Side-chain replacements in a minibinder directed at Weissella YajD

The target is YajD, a putative HNH nuclease from Weissella, and the sequence used may represent one domain of the protein.

Target sequence: MVDRQYDHKRKADTERAERNAFYRKPVWRQTRQAVMERDDGLCQYCELVGTTSPADMVDHIVPREIAPELSLDMNNLAAACNIHHNMKTKWEQSYYGTGQRNKINSDAVRVRDYHLLDFVFKTAEN

The starting binder is a helical protein of 66 residues: SLENRELAEELKAIVEEGEKKAMPKIIAIAQEIEDEEALKIVREILQGVFMGDPSKTLKYLEKLAQ

A model of the two together, with the target as the first chain:
């Protein structure tokens, strides 16, 4: 293994460990629980498009990679099902440039109000 | 209204730049819209651009301009 390839893998492992450390913090667990109670355990993105499903997780409306200072802001958090979370994540990778191996898009404005994101969750005209 | 007609003309020019450049600009504009009826129309324009549906995009640009 060449030194350059080894150094790249080591940096990626460190970044993953730092992301995982956030989600293990008691303050995150407490905040997540507060958001689930606020949202009645229901996916807020489902509600946006007129359906109802249980939430599987709590999503950062503006992703942590873009707005780490909003990581615990209840107004930047929404209970979400995995299906809509995955759709939103895919859109975010294209729009913000988030995700491994992507480049952050400096032209992207932050979308704090998820109600504007109904176009992400719709799959056909209605 | 005159304001919505001017907005539609601005959005039409933005849409012609292509999805990648247009999406951040349309989103920035949408976040400043206070008129709920205009905002609903702009969200449909966003969907048309996102899905690559020029008929829908044009339909809602025309509706906004009314």
């Amino acid at each position: 293994m060449v030194d350059r390839q080894y150094d790249h893998k080591r940096k990626a492992d460190t970044e993953r460990a730092e992301r995982n450390a956030f989600y293990r913090k008691p303050v995150w667990r407490q905040t997540r629980q507060a958001v689930m109670e606020r949202d009645d355990g229901l996916c807020q993105y489902c509600e946006l498009v007129g359906t109802t499903s249980p939430a599987d997780m709590v999503d950062h409306i503006v992703p942590r990679e873009i707005a780490p200072e909003l990581s615990l802001d209840m107004n930047n958090l929404a209970a979400a099902c995995n299906i809509h979370h995955n759709m939103k994540t895919k859109w975010e990778q294209s729009y913000y440039g988030t995700g491994q191996r992507n480049k952050i898009n400096s032209d992207a404005v932050r979308v704090r109000d998820y109600h504007l994101l109904d176009f992400v969750f719709k799959t056909a005209e209605n | 209204s005159l304001e919505n007609r001017e907005l539609a003309e601005e959005l039409k020019a933005i849409v012609e730049e292509g999805e990648k450049k247009a999406m951040p600009k349309i989103i920035a504009i949408a976040q400043e819209i206070e008129d709920e009826e205009a905002l609903k129309i702009v969200r449909e324009i966003l969907q048309g651009v996102f899905m690559g549906d020029p008929s829908k995009t044009l339909k809602y640009l025309e509706k906004l301009a009314q």

The site on the target combines helical residues, including W91, Y95 and the stretch from H115 to K122, with a loop running from D107 to D113. All structures and outcomes described here are computed, and none rests on a binding measurement. Below, residues numbered up to 66 belong to the binder and those with higher numbers to the target.

In the starting model, helix 2 of the binder lays P24, I27 and A28 against Y95 and the loop, while Q31 hydrogen-bonds to the R110 backbone. Helix 3 gathers L46, Q47 and F50 around F119. Each variant is made from and compared with the reference, the best design up to that point, which is initially the starting binder.

Engagement of the target by the K20E variant is predicted to persist essentially unchanged, and K20 is kept. Neither lysine nor glutamate makes a lasting target contact from this helix 2 position, which probably explains why reversing the charge matters little.

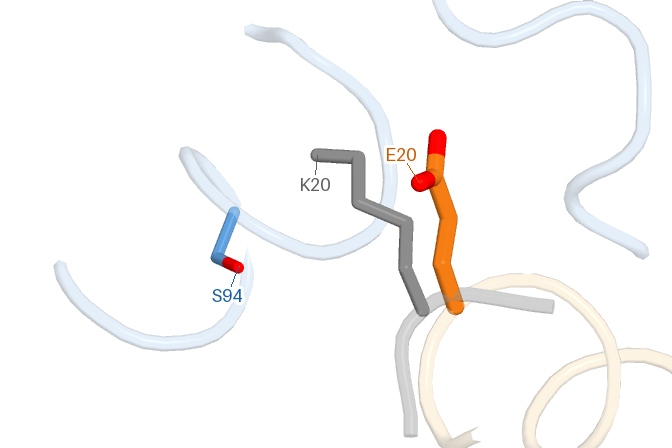
K20E is shown near target S94, with the old side chain gray, the new one orange and the target blue. Dashes in these pictures mark polar contacts in a single prediction; some don't hold up in repeat predictions, and the text doesn't count them.

With I27E, binding is expected to decrease relative to the reference. Isoleucine rests against Y95, V109 and V111, whereas glutamate hydrogen-bonds to the backbone of R112 and D113 in a different binding orientation. The nonpolar patch appears to be a poor home for a carboxylate.

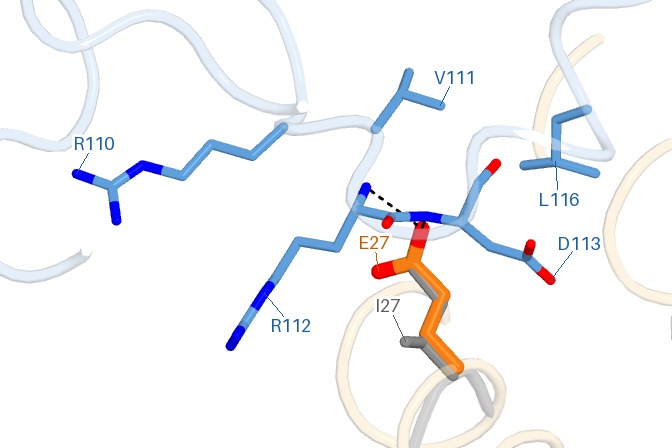
I27E is shown with target R110 to D113 and L116, the old binder superimposed on the new pose.

Grafting L46K onto the reference greatly loosens its predicted grip. Leucine on helix 3 contacts L116 and F119, but with lysine the binder has no reliable placement. The cost of burying a charge against these hydrophobic residues is a likely cause.

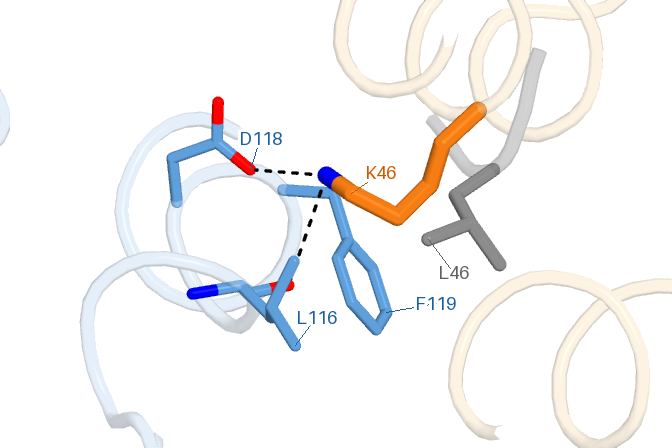
L46K is shown with target L116, D118 and F119.

In terms of predicted binding, F50H makes the binder superior to the reference, and it is carried forward. Phenylalanine touches both W91 and F119; histidine keeps only F119, while I27 gains W91 and M51 reaches A124. A smaller, more polar residue here may let helix 2 settle against W91.

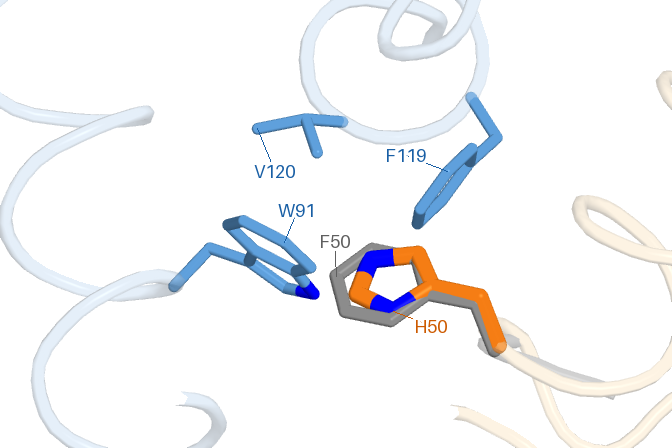
F50H is shown with target W91, F119 and V120.

With I27M in place, the binder is predicted to bind better, and it becomes the reference. Methionine gives up V109, retains W91, Y95 and V111, and adds L116 and F119, suggesting that its longer chain spans the hydrophobic patch more fully. Elsewhere, the gains include a hydrogen bond from Q31 to the R112 backbone and contact between L39 and L116, although Q47 leaves K122 and M51 leaves A124.

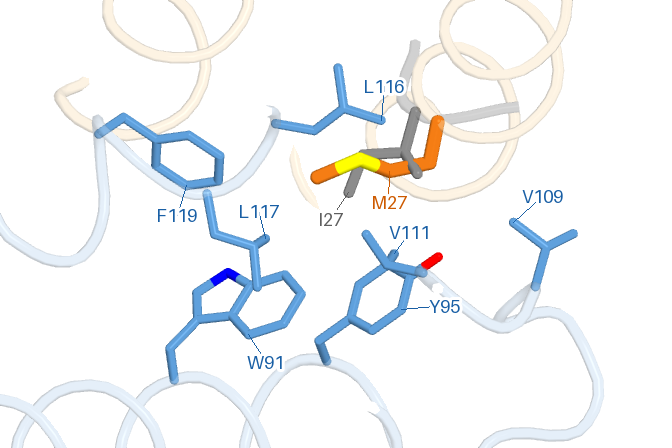
I27M is shown among target W91, Y95, V109, V111, L116 and F119.

Modelled engagement of the target wanes in the E16A+M27I+L46M+E62K variant. Positions 16 and 62 have no stable target contacts before or after, and M46 meets F119 as leucine does. Restoring isoleucine at 27 forfeits its contacts with L116 and F119. This reverses the preceding gain and is the likeliest cause, though the other replacements may contribute.

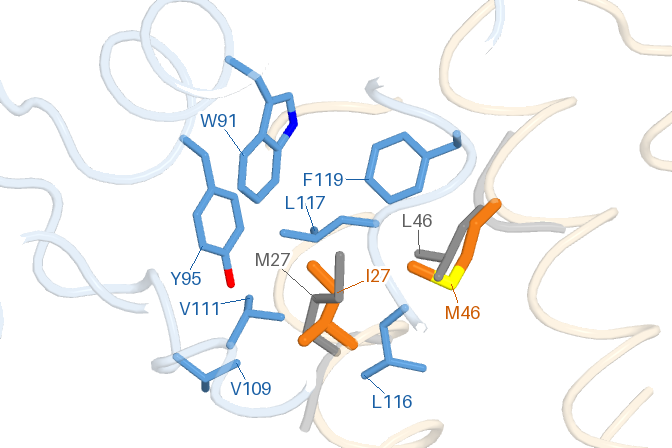
M27I and L46M are shown among target W91, Y95, V111, L116 and F119.

Once H50W is introduced, binding is expected to decrease. Tryptophan adds W91 and S94 to the F119 contact, but M27 loses W91, A30 loses L116, and Q31 loses its bond to the R112 backbone. Like the original phenylalanine, this large ring seems to compete with residue 27 for W91.

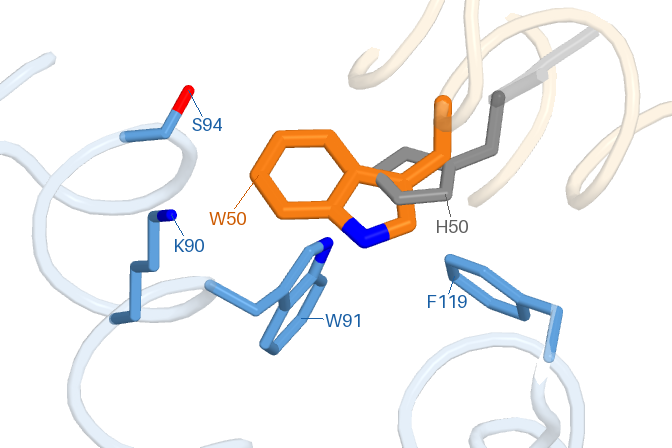
H50W is shown with target K90, W91, S94 and F119.

Grafting A28K+Q31N+L46I+Q47V onto the reference sharply weakens its computed hold. K28 still meets V109, and I46 and V47 still meet F119. The shorter N31 keeps the R110 backbone bond but loses R112 and L116, while M27 parts from W91 and Y95 and R43 trades L116 for H115. Reduced reach at 31 could unsettle helix 2, but its effect is not isolated.

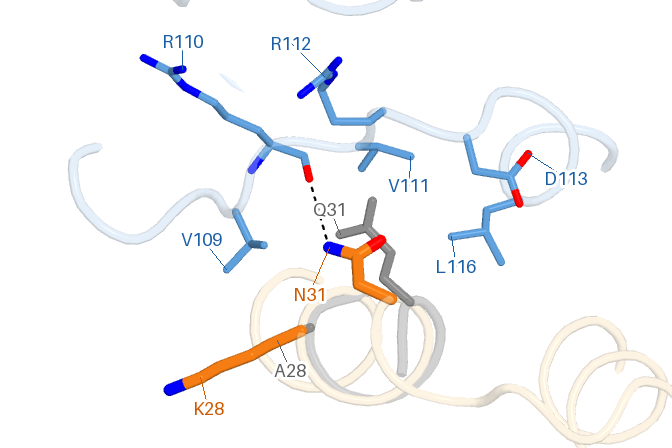
Q31N and A28K are shown with target V109 to D113 and L116.

For predicted binding, M27F+L39Y+L46I+P54K is superior to the reference, and all four replacements are carried forward. F27 keeps the partners of methionine and adds L117. Y39 retains L116 and hydrogen-bonds to D113, I46 stays on F119, and position 54 still lacks a stable contact. Q31 and R43 gain bonds to the backbone of D113 and H115, respectively. Fuller aromatic packing and the added hydrogen bonds may both help, but the credit belongs to the set.

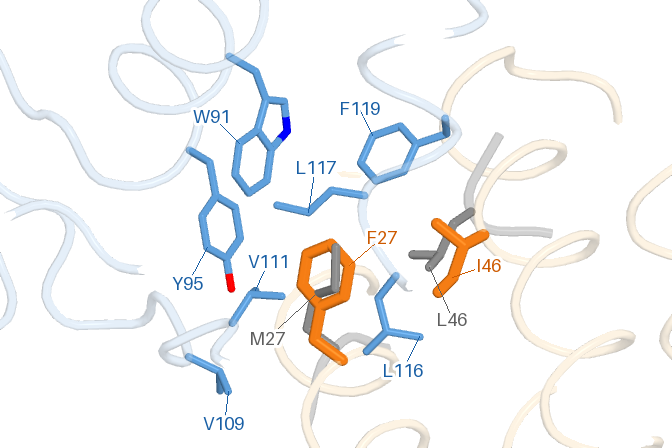
M27F and L46I are shown among target W91, Y95, V111, L116, L117 and F119.

With Q31Y in place, the binder is expected to bind far worse. Glutamine bonds to the backbone of R110, R112 and D113; tyrosine keeps the latter two and the L116 contact but loses R110. F27 also loses L117, and A28 loses V109. A slender amide that both donates and accepts hydrogen bonds apparently fits this loop better than a bulky phenol.

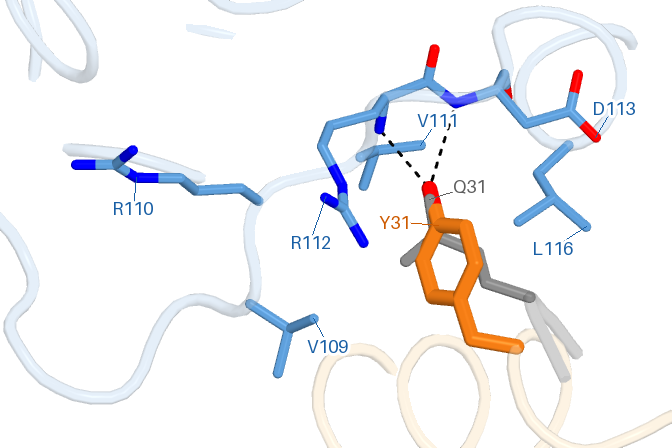
Q31Y is shown with target V109 to D113 and L116.

Predicted engagement by the F27T variant falls steeply. Phenylalanine contacts W91, Y95, V111, L116, L117 and F119, whereas threonine reaches only V111. The small polar side chain presumably leaves most of this hydrophobic pocket unfilled.

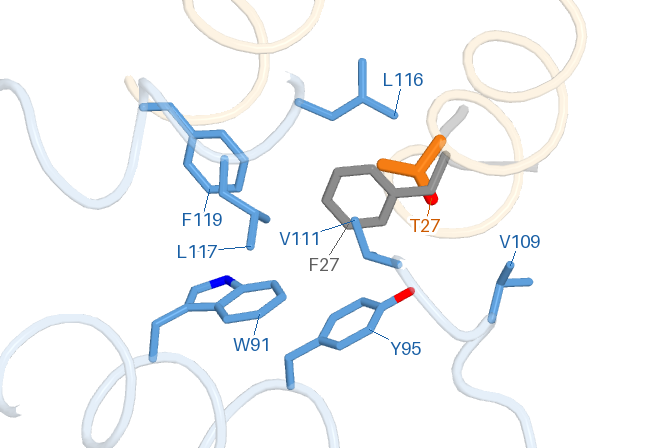
F27T is shown among target W91, Y95, V111, L116, L117 and F119.

For M23R+P24N+R43M+I46Y, binding is expected to drop far below the reference. In the reference, M23 and I46 lie against F119, P24 against Y95 and V109, and R43 engages H115, L116 and D118. The variant cannot be placed with confidence, so its contacts cannot show which replacement is responsible.

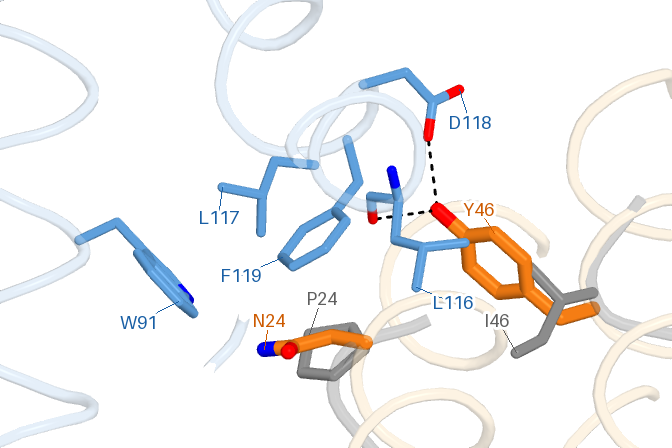
P24N and I46Y are shown with target W91 and L116 to F119, the old binder superimposed on the new pose.

Grafting H50T onto the reference leaves its predicted grip about the same, and H50 stays. Threonine preserves the F119 contact. M23 and Q47 leave F119, but Q47 hydrogen-bonds to D118 and K122 and I46 gains L116, changes that may offset one another. Position 50 does not seem to need a ring.

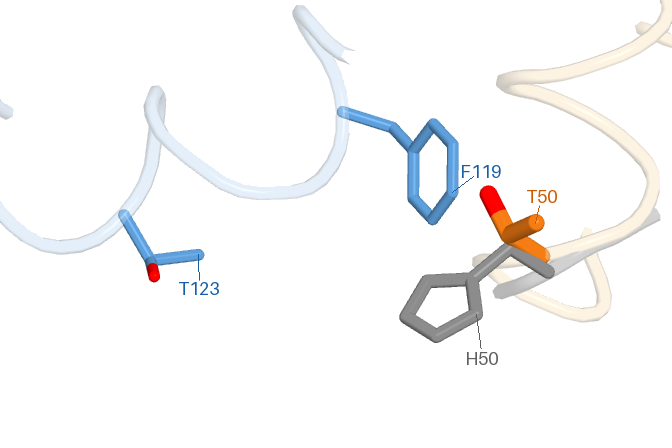
H50T is shown with target F119 and T123.

In modelled binding, F27V+Y39L+I46Y+M51Y is far inferior to the reference. V27 contacts V109, V111 and L116 but none of the aromatic residues, L39 cannot hydrogen-bond to D113, Y46 moves from F119 to L116, and Y51 only grazes the target. The binder shifts, plausibly because bulk is removed at 27 and added at 46, and new polar contacts from R43 evidently do not compensate.

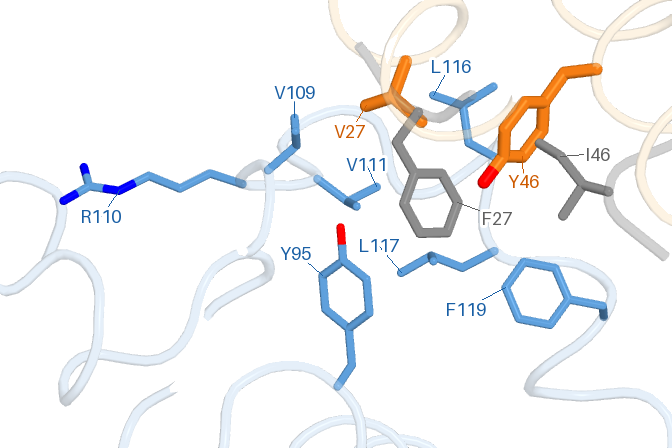
F27V and I46Y are shown with target Y95, V109, V111, L116 and F119.

With A30E in place, predicted binding is much worse. Alanine sits against L116, which glutamate only brushes. P24 also loses V109, F27 loses L117, and Q31 loses its D113 backbone bond. A larger, charged residue probably prevents the close approach of helix 2.

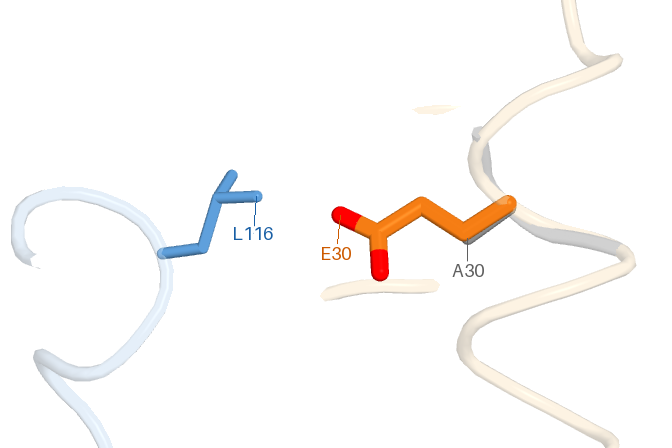
A30E is shown with target L116, the old binder superimposed on the new pose.

Computed engagement by the F27N+A30V+Q31M+R43H variant declines severely. No dependable binding orientation emerges. The set removes the aromatic ring in the pocket, the amide that binds the loop and the salt bridge to D118, and it adds bulk beside L116. Any of these could contribute.

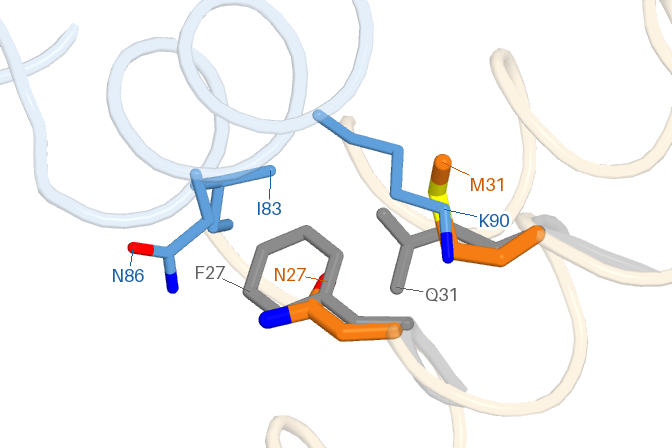
F27N and Q31M are shown with target I83, N86 and K90, the old binder superimposed on the new pose.

Once P24D+A30V+Y39L+R43D is introduced, binding is expected to decrease greatly. D24 forms hydrogen bonds to Y95 and the V109 backbone where proline offers only packing, and V30 retains L116. However, L39 loses the contacts of tyrosine, F27 loses L117, and D43 puts a negative charge beside D118 in place of a salt bridge. That repulsion is a plausible contributor, although it is not tested alone.

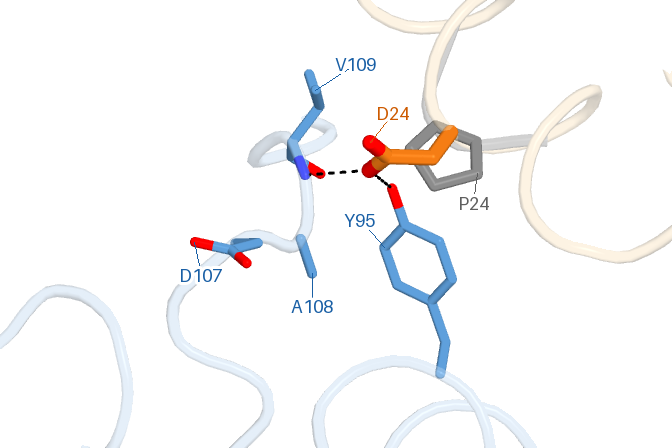
P24D is shown with target Y95, D107, A108 and V109.

Grafting A28E+Y39F+I46V+Q47E onto the reference leaves its modelled hold roughly level, and the set is not adopted. E28 and V46 preserve the contacts with V109 and F119, respectively. F39 lacks the D113 hydrogen bond but rests on H115 and L116, E47 adds a salt bridge to K122, and F27 loses L117. The gains and losses may cancel.

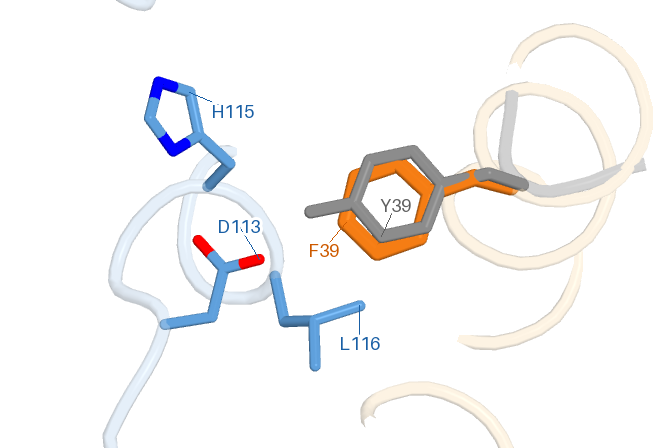
Y39F is shown with target D113, H115 and L116.

In terms of predicted binding, P24R+F27L+Y39L+M51L is far inferior to the reference. R24 merely skims the surface that proline rests on, and L27 retains only Y95 and V111. L39 keeps L116, but both positions 39 and 31 lose their bonds to D113, while position 51 remains without a stable contact. Poorer filling at 27 would agree with the single replacements there, but cannot be separated from the other changes.

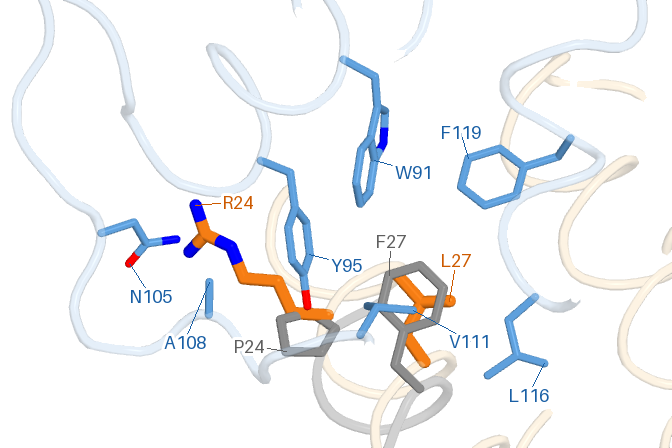
F27L and P24R are shown with target W91, Y95, N105, A108, V111, L116 and F119.

The best design overall is the starting binder with I27F+L39Y+L46I+F50H+P54K. It is predicted to bind far better than the start, and its interface is modelled with confidence.

Final sequence: SLENRELAEELKAIVEEGEKKAMPKIFAIAQEIEDEEAYKIVREIIQGVHMGDKSKTLKYLEKLAQ

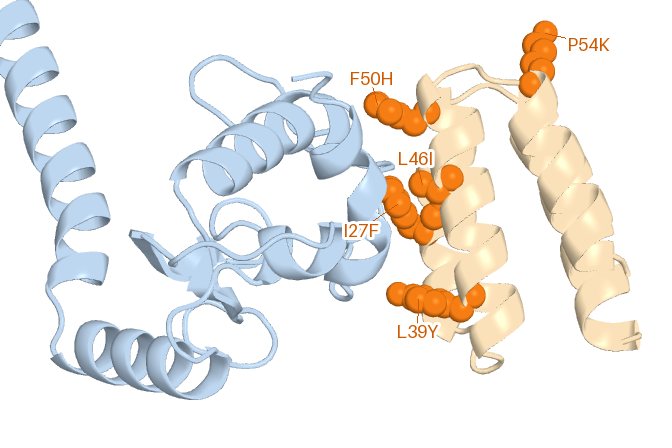
The final complex is shown with the target pale blue, the binder pale orange and the side chains that differ from the start as orange spheres.

The predictions favor an interface built around a large hydrophobic side chain at binder position 27, facing target W91, Y95, V111, L116, L117 and F119. Methionine improves on isoleucine, and phenylalanine makes the broadest contact. Beside it, they favor glutamine at 31 to bond with the loop backbone and a small alanine at 30 against L116. Proline at 24 and arginine at 43, which pairs with D118, appear worth keeping, although they are replaced only in combinations.

Around F119, the predictions favor an aliphatic residue at 46 and a modestly sized polar one, histidine or threonine, at 50. An aromatic residue at 39 suits L116, while positions 20, 28 and 47 appear more permissive. The models disfavor charge at 27, 30 or 46, a small residue at 27, and large rings at 31 or 50. With less certainty, they also disfavor tyrosine at 46 and an acidic residue at 43.